# Changing a nanobody against a Clp protease subunit

The target is the ATP-dependent Clp protease proteolytic subunit from Bacillaceae.

Target sequence: MKKTLVVEYFSKIEDTLINQVILEIEKAAVNGFERVVLLIASTGGDTDAGIKGYNYLKSMIDKIQIITFNVGFVESAAISLYCGGEERYAVPTSHFLIHQARQNYSSYTVNKIKNEIKLIKENNKRSISVIKDNVVQSNRKVLEAYYAGTTLSPKEAENWGLINAQTNGIDDNYFKAIGSNYEYFSLYK

Starting nanobody, numbered sequentially along the chain: QVQLVESGGGLVQPGGSLRLSCAASGFAVRNRYMSWVRQAPGEGFEWVSSIRRSGKTEDGDSAKGRFTTSRDDAKNTLYLQMSNLQPEDTGVYYCATVHFNFVEYVISSWGQGTQVTVSS

The predicted pose of the binder on its target:
Amino acid sequence: MKKTLVVEYFSKIEDTLINQVILEIEKAAVNGFERVVLLIASTGGDTDAGIKGYNYLKSMIDKIQIITFNVGFVESAAISLYCGGEERYAVPTSHFLIHQARQNYSSYTVNKIKNEIKLIKENNKRSISVIKDNVVQSNRKVLEAYYAGTTLSPKEAENWGLINAQTNGIDDNYFKAIGSNYEYFSLYK
Amino acid sequence: QVQLVESGGGLVQPGGSLRLSCAASGFAVRNRYMSWVRQAPGEGFEWVSSIRRSGKTEDGDSAKGRFTTSRDDAKNTLYLQMSNLQPEDTGVYYCATVHFNFVEYVISSWGQGTQVTVSS
Repeated sequence: MKKTLVVEYFSKIEDTLINQVILEIEKAAVNGFERVVLLIASTGGDTDAGIKGYNYLKSMIDKIQIITFNVGFVESAAISLYCGGEERYAVPTSHFLIHQARQNYSSYTVNKIKNEIKLIKENNKRSISVIKDNVVQSNRKVLEAYYAGTTLSPKEAENWGLINAQTNGIDDNYFKAIGSNYEYFSLYK
Repeated sequence: QVQLVESGGGLVQPGGSLRLSCAASGFAVRNRYMSWVRQAPGEGFEWVSSIRRSGKTEDGDSAKGRFTTSRDDAKNTLYLQMSNLQPEDTGVYYCATVHFNFVEYVISSWGQGTQVTVSS
């Protein structure tokens, strides 16, 4: 059994937590780990942090095997992190939620509102690009789903090419991994 | 429904070449971790070669340097190009889908297999 680091990401997407994921994976790579399994249950959060996580995981594909699992829900900015896996799986009872960035406005100057609108458009463009690069679904349908706010079942995600397959029995196999070449690192806040 | 149909097997002389095909339906081969597996008479199954979503290939010890796995995403077809075949390569060759179950890779679907026979 490959020496494996299991990272449990069960929190919102935040820059400090993504930095901890990066640190733990770098430590694993120099300590002879062959694989990272990233278990994700997240409603999303910071778009920049999600994309940073995505880019980091992609940069590591030739150095350490990276596999991501949706173990309940992967939503919004968490989809970017999830797409960093070179193999991607989901439990049958999970879902993915694809939706556009949202921003609340208070009473501000016209220039502040313009800058915030520009940021939202850029975040949408980058998030769409990550999804587009990691699915076989047409660009037009990705755009439509993104702006409509679309929930994908694991079967729909499989048809999109977002996941390799659904996987059953992760709780039983988690149990079998105890006392093996598996080490665990959990992130919750 | 997932289906995998292998073809292209046959009788060849030692040193010969064959190209096996695996036509897939019910899923897109570019989305899956795909493998070739073989079974010699009276033996267990032996992993031959695999191709990942990225197109990255991995070879088993017996296939290294002689066999090449590829796919044609437009035809939804997986290929195994075999060269310098020897009598010990004789067996039934299967195309399979593979998934990771958190602990190990398991075969989730098989084809019916195609016979390869290498003899003089």

Every structure and binding outcome described here is computed, and none is measured.

## Mutant 1

With the starting nanobody as the reference, what follows from F102->R and V103->D in its CDR3 loop?

Result: A large predicted loss, with no reliable pose. In the reference, binder F102 lies in a mostly hydrophobic pocket that includes target V6, V37, L39, F69, I170 and Y182, while binder V103 rests against target N173. Burying charge here is probably costly, though the pairing hides each change's share.

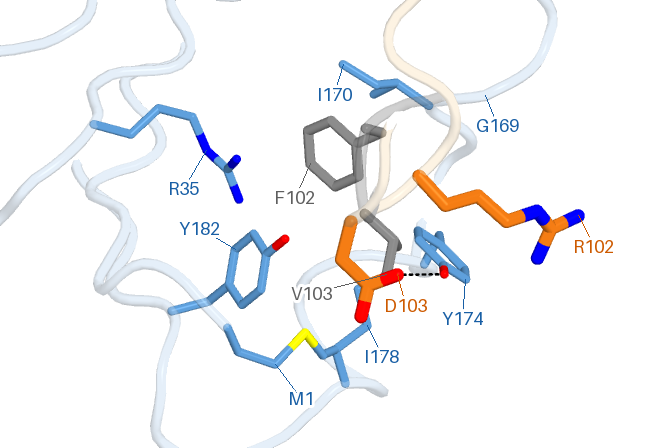
F102->R and V103->D near target M1, R35, I170, Y174 and Y182, with old side chains gray, new ones orange and target residues blue. Each close-up shows one of several predicted models, with close polar atoms joined by dashes; the discussion ignores those that don't recur across predictions.

## Mutant 2

What does R32->H do in CDR1?

Result: The modelled interface is about as good as before, and the reference stays. Histidine keeps arginine's hydrogen bond to the backbone of target N164 but gives up the salt bridge with target E158. That ion pair appears dispensable.

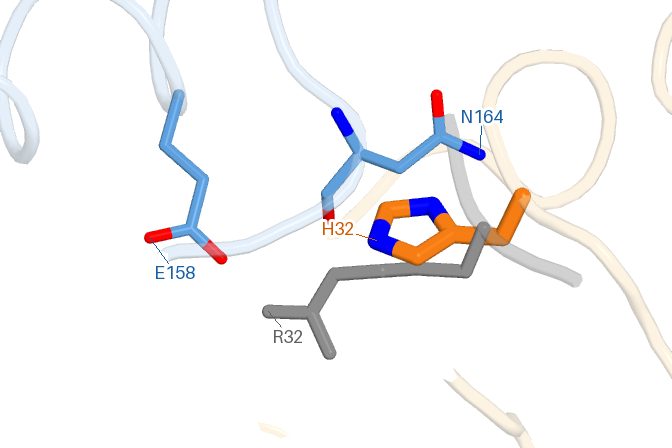
R32->H beside target E158 and N164.

## Mutant 3

How does the binder fare with R52->H in CDR2 and F102->L in CDR3?

Result: The prediction is essentially level, so neither change is kept. Binder H52 replaces a salt bridge to target E87 with a hydrogen bond, and removes a positive charge near target K2. Binder L102 stays in the pocket, losing target V6, L39 and F69 but reaching A177. Either both changes matter little or their effects cancel.

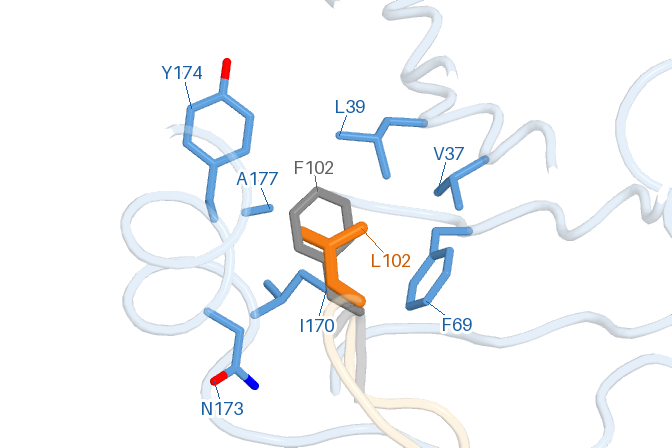
F102->L among target V37, L39, F69, I170, Y174 and A177.

## Mutant 4

What happens with F102->L alone?

Result: The modelled interface deteriorates, and the reference stands. Leucine keeps the backbone hydrogen bond to target Y182, but no longer packs against that residue, V6 or L39. It probably fills the pocket less well than an aromatic ring. By comparison, R52->H may have offset this cost in mutant 3.

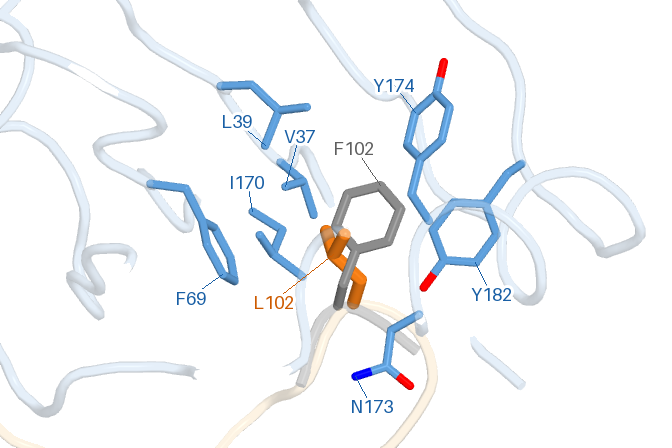
F102->L among target V37, L39, F69, I170 and Y182.

## Mutant 5

What is the effect of H99->N in CDR3?

Result: A predicted gain makes this mutant the reference. Histidine touches target Y89 and A165, whereas the smaller asparagine touches only Y89. Nearby, binder R32 settles against target N164 and loses its salt bridge to E158. A compact residue may let the loops sit more comfortably, but the contacts offer no clear explanation.

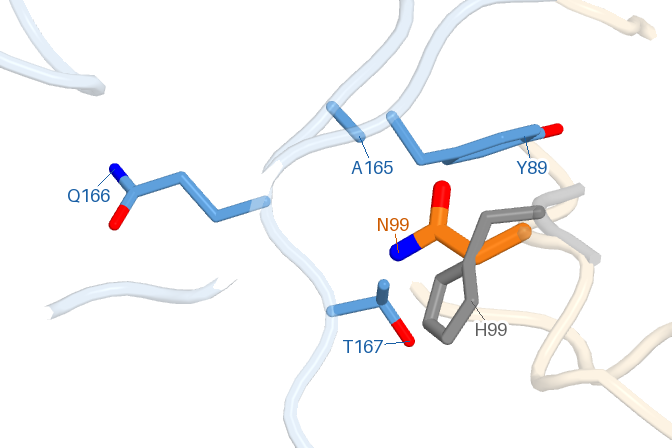
H99->N near target Y89, A165, Q166 and T167.

## Mutant 6

How does CDR2 respond to R52->L with R53->Y?

Result: The modelled interface deteriorates sharply, and both changes are dropped. Binder L52 only grazes target E87, where arginine makes a salt bridge. Binder Y53 lies against target E87 and N164 but lacks arginine's hydrogen bonds to G161 and N164. Although two like-charge encounters disappear, the lost polar bonds seem to matter more.

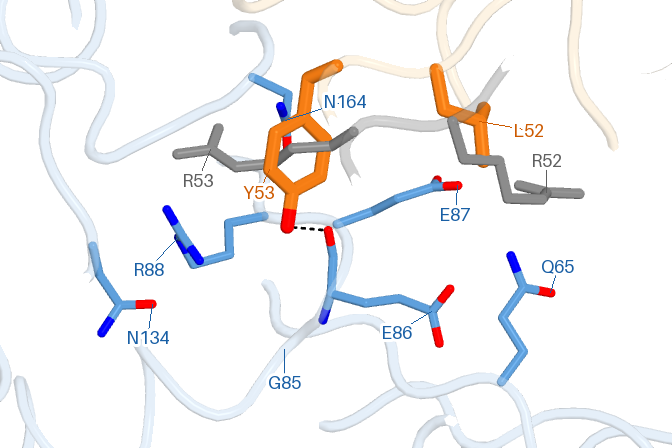
R52->L and R53->Y near target Q65, E86, E87, R88 and N164.

## Mutant 7

What comes of Y33->E in CDR1 together with Y105->P in CDR3?

Result: The predicted loss is large, leaving the reference in place. Binder Y33 has little contact with the target, but glutamate there brings negative charge close to target E87. Proline at 105 cannot reproduce tyrosine's hydrogen bonds to target Q65 and E87, and it constrains the backbone. Either change could be responsible.

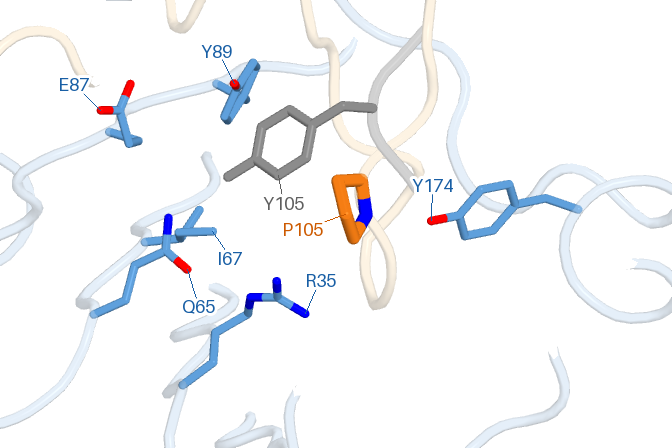
Y105->P near target R35, Q65, I67, E87 and Y89.

## Mutant 8

What about Y33->K in CDR1 with N101->D in CDR3?

Result: The modelled interface improves, and both changes enter the reference. Binder K33 forms a salt bridge with target E87, while binder R52 switches from E87 to E86. Binder D101 retains the backbone hydrogen bond to target N173 and adds a side-chain bond to it. Both pairings make chemical sense, but neither change is tested alone.

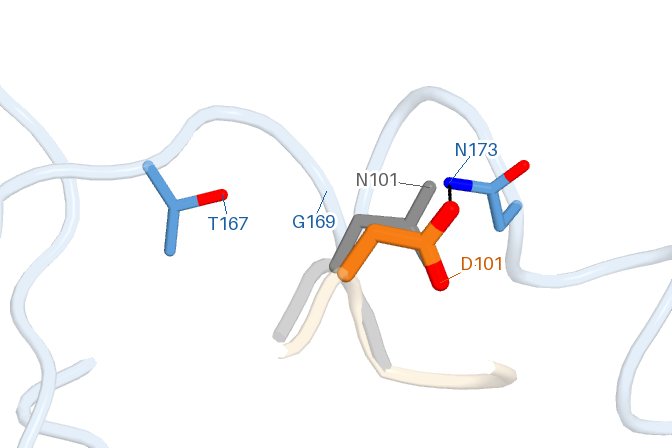
N101->D near target T167, G169 and N173.

## Mutant 9

How does the binder take R32->H combined with Y105->L?

Result: This is a large predicted loss, without a dependable pose, and is set aside. In the reference, binder R32 contacts target N164, and binder Y105 hydrogen-bonds to target Q65 and E87. Leucine has no hydroxyl for those bonds. Since R32->H is neutral in the earlier background of mutant 2, losing the tyrosine is the likelier cause.

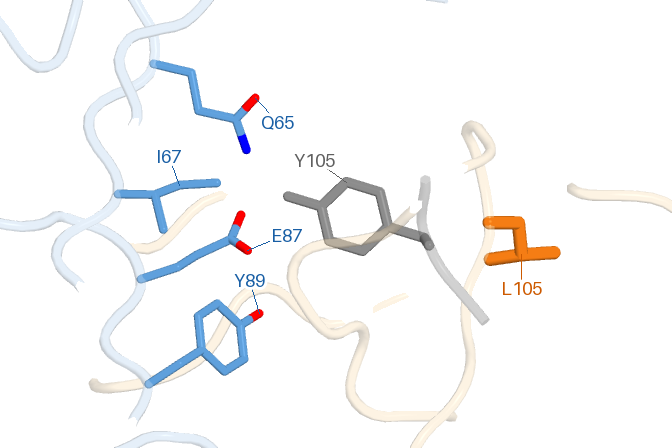
Y105->L near target Q65, I67, E87 and Y89.

## Mutant 10

What does V103->M do in CDR3?

Result: It brings a predicted loss, so valine stays. Valine rests against target M1, N173, K176 and A177. Methionine instead reaches target V6, V37, L39 and Y182, the pocket associated with binder F102. Binder F100 and D101 lose their backbone bonds to target Y89 and N173 and bond to T167. The long hydrophobic side chain seems to pull the loop out of register.

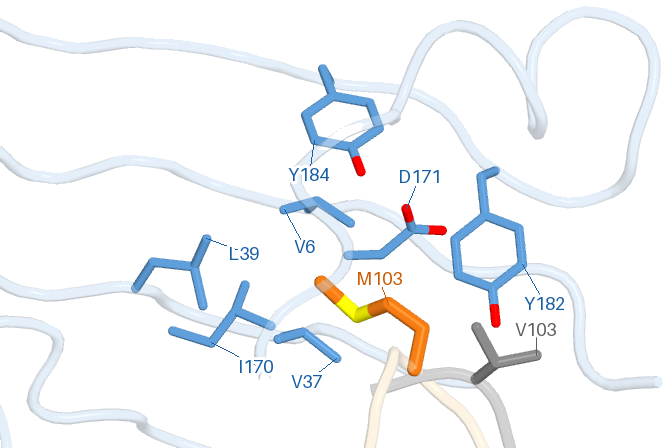
V103->M among target V6, V37, L39, I170 and Y182.

## Mutant 11

Does R30->K in CDR1 make a difference?

Result: The modelled interface holds about steady, and the reference keeps arginine. Both side chains lie against target V136. Each has a long hydrocarbon stem, which is probably all this contact needs.

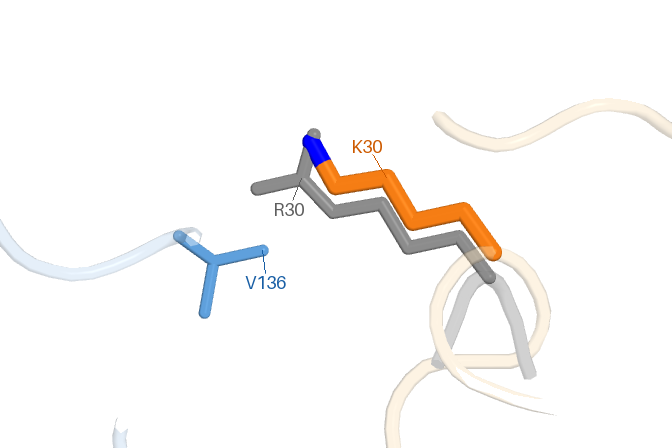
R30->K beside target V136.

## Mutant 12

What follows from V29->F in CDR1?

Result: The modelled interface improves, making this the new reference. Neither residue has a lasting contact with the target, so the effect is presumably indirect, perhaps through loop shape. Binder R52 gains a hydrogen bond to the backbone of target I61 and packs against Q65. Meanwhile, binder K33 loses its salt bridge to target E87, and binder R32 its bond to target N164, so the contacts alone do not explain the gain.

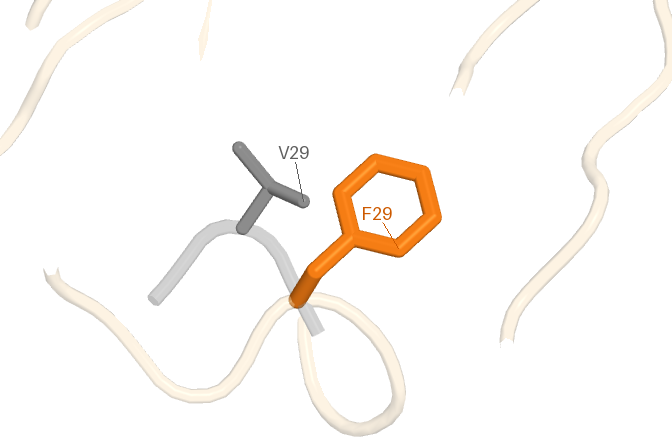
V29->F, with no target residue close enough to be drawn.

## Mutant 13

How does F100->L in CDR3 turn out?

Result: The predicted loss is large, no convincing pose emerges, and phenylalanine stays. In the reference, its ring lies among target R35, V37, I67, F69 and Y89, and its backbone bonds to Y89. Leucine is also hydrophobic, so the ring's size and flat shape probably matter.

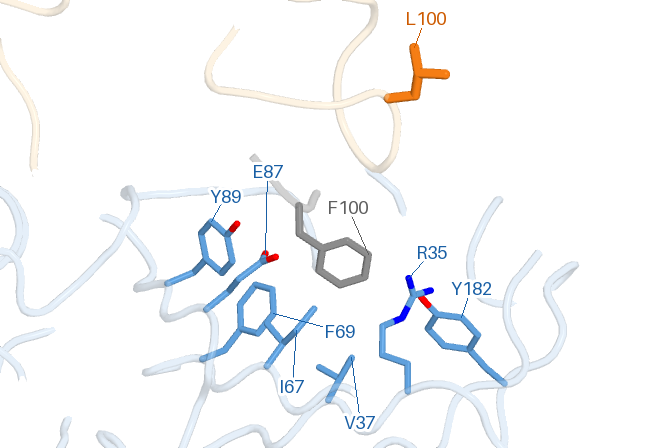
F100->L laid onto the earlier design's pose, near target R35, V37, I67, F69 and Y89.

## Mutant 14

What do N31->F in CDR1 and V103->T in CDR3 do together?

Result: They give a predicted gain and join the reference. Binder F31 trades a hydrogen bond to target G161 for packing against N134, V135 and G161. Binder R30 and R32 gain bonds to the backbones of target V135 and N164. Threonine, similar in shape to valine, touches the same target residues. The new contacts point toward CDR1, but the two effects cannot be separated.

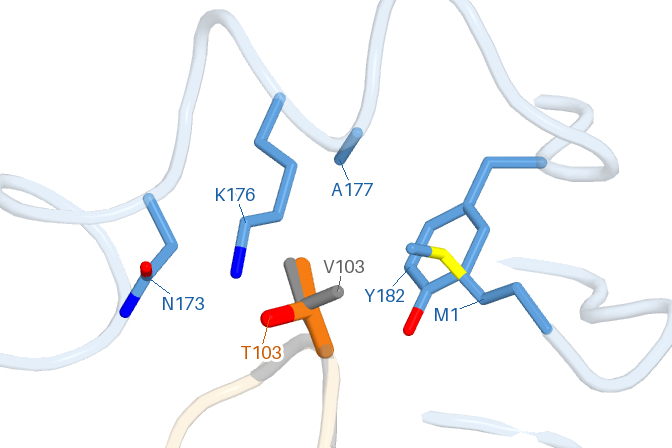
V103->T beside target M1, N173, K176 and A177.

## Mutant 15

What is the effect of E58->S in CDR2?

Result: The prediction barely moves, and the reference is retained. Binder E58 forms a salt bridge with target K2, while serine makes no persistent contact. The pair may contribute little because water competes for both charges.

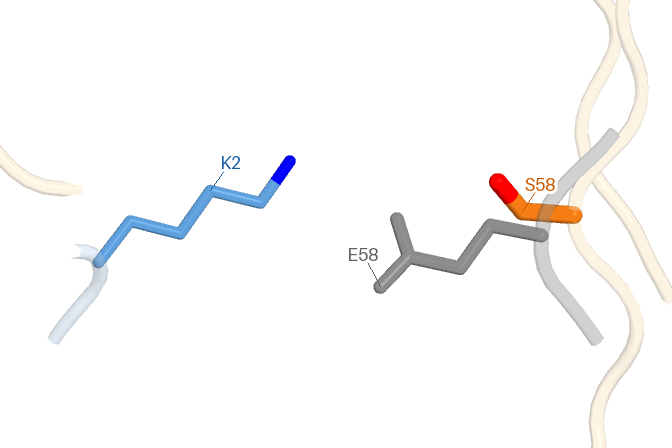
E58->S near target K2.

## Mutant 16

How does CDR3 respond to F100->H with D101->R?

Result: The modelled interface deteriorates severely, no trustworthy pose is found, and the mutant is discarded. Histidine puts a smaller, polar ring where binder F100 meets target V37, I67 and F69. Arginine reverses the charge of binder D101 and is poorly suited to copying its short-range bond to target N173. Mutant 13 suggests that losing F100 could be enough, leaving arginine's share unknown.

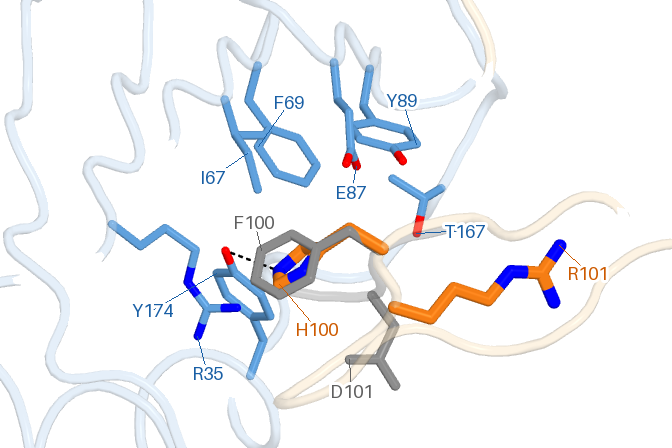
F100->H and D101->R near target R35, I67, F69, Y89 and T167.

## Mutant 17

What happens with R52->A in CDR2?

Result: A large predicted loss leaves the reference unchanged. Arginine bonds to the backbone of target I61, packs against Q65 and forms a salt bridge with E86, whereas alanine only brushes E87. Binder R53 and D101 also lose hydrogen bonds, to target E86 and N173. Together with mutants 3 and 6, this suggests that position 52 needs reach and hydrogen bonding, though not necessarily a full charge.

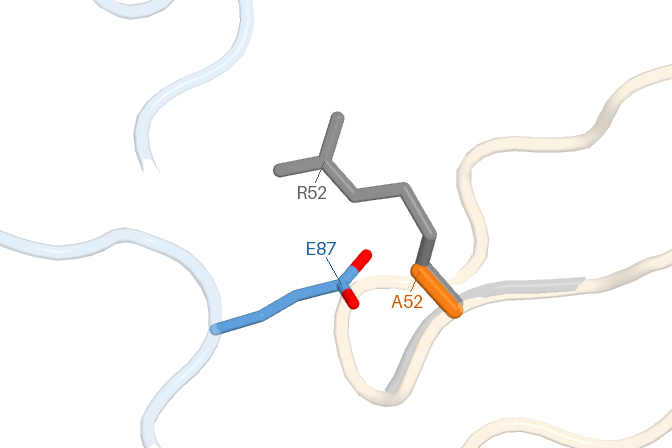
R52->A near target E87, with the old binder laid onto the new pose.

## The final design

The best design overall is mutant 14, which carries V29->F, N31->F, Y33->K, H99->N, N101->D and V103->T. Its interface is modelled with confidence and represents a large predicted gain over the start.

Final sequence: QVQLVESGGGLVQPGGSLRLSCAASGFAFRFRKMSWVRQAPGEGFEWVSSIRRSGKTEDGDSAKGRFTTSRDDAKNTLYLQMSNLQPEDTGVYYCATVNFDFTEYVISSWGQGTQVTVSS

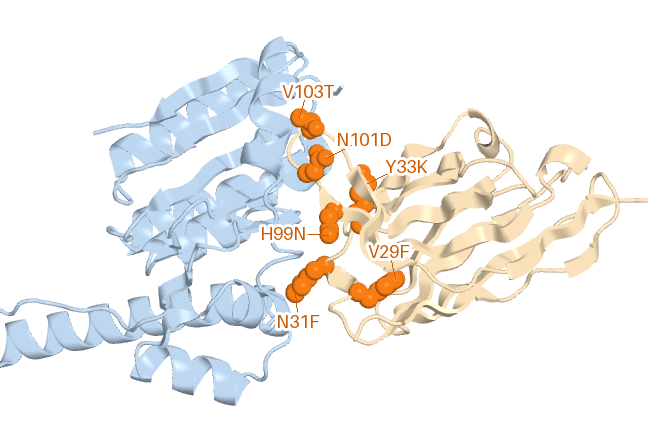
The whole final complex, with the target pale blue, the binder pale orange and side chains that differ from the start as orange spheres.

## What this target wants from a binder

The predictions favor two aromatic anchors in CDR3: binder F100 against target I67, F69 and Y89, and binder F102 against target V6, V37, I170 and Y182. Their backbones bond to target Y89 and Y182. Around them, the favored binder residues are a compact N99, D101 bonding to target N173, and a short threonine or valine at 103.

On the polar flank, the predictions favor hydrogen-bond donors with reach: binder R52 toward target I61 and E86, and binder Y105 toward target Q65 and E87. In CDR1, they favor phenylalanine at 29 and, with less certain credit, phenylalanine at 31 and lysine at 33. The salt bridges to target E158 and K2 appear optional.

They disfavor leucine at either anchor, methionine at 103 and alanine at 52. Judging from paired changes only, it also seems best to avoid polar or charged anchors, negative charge beside target E87, and the loss of binder Y105.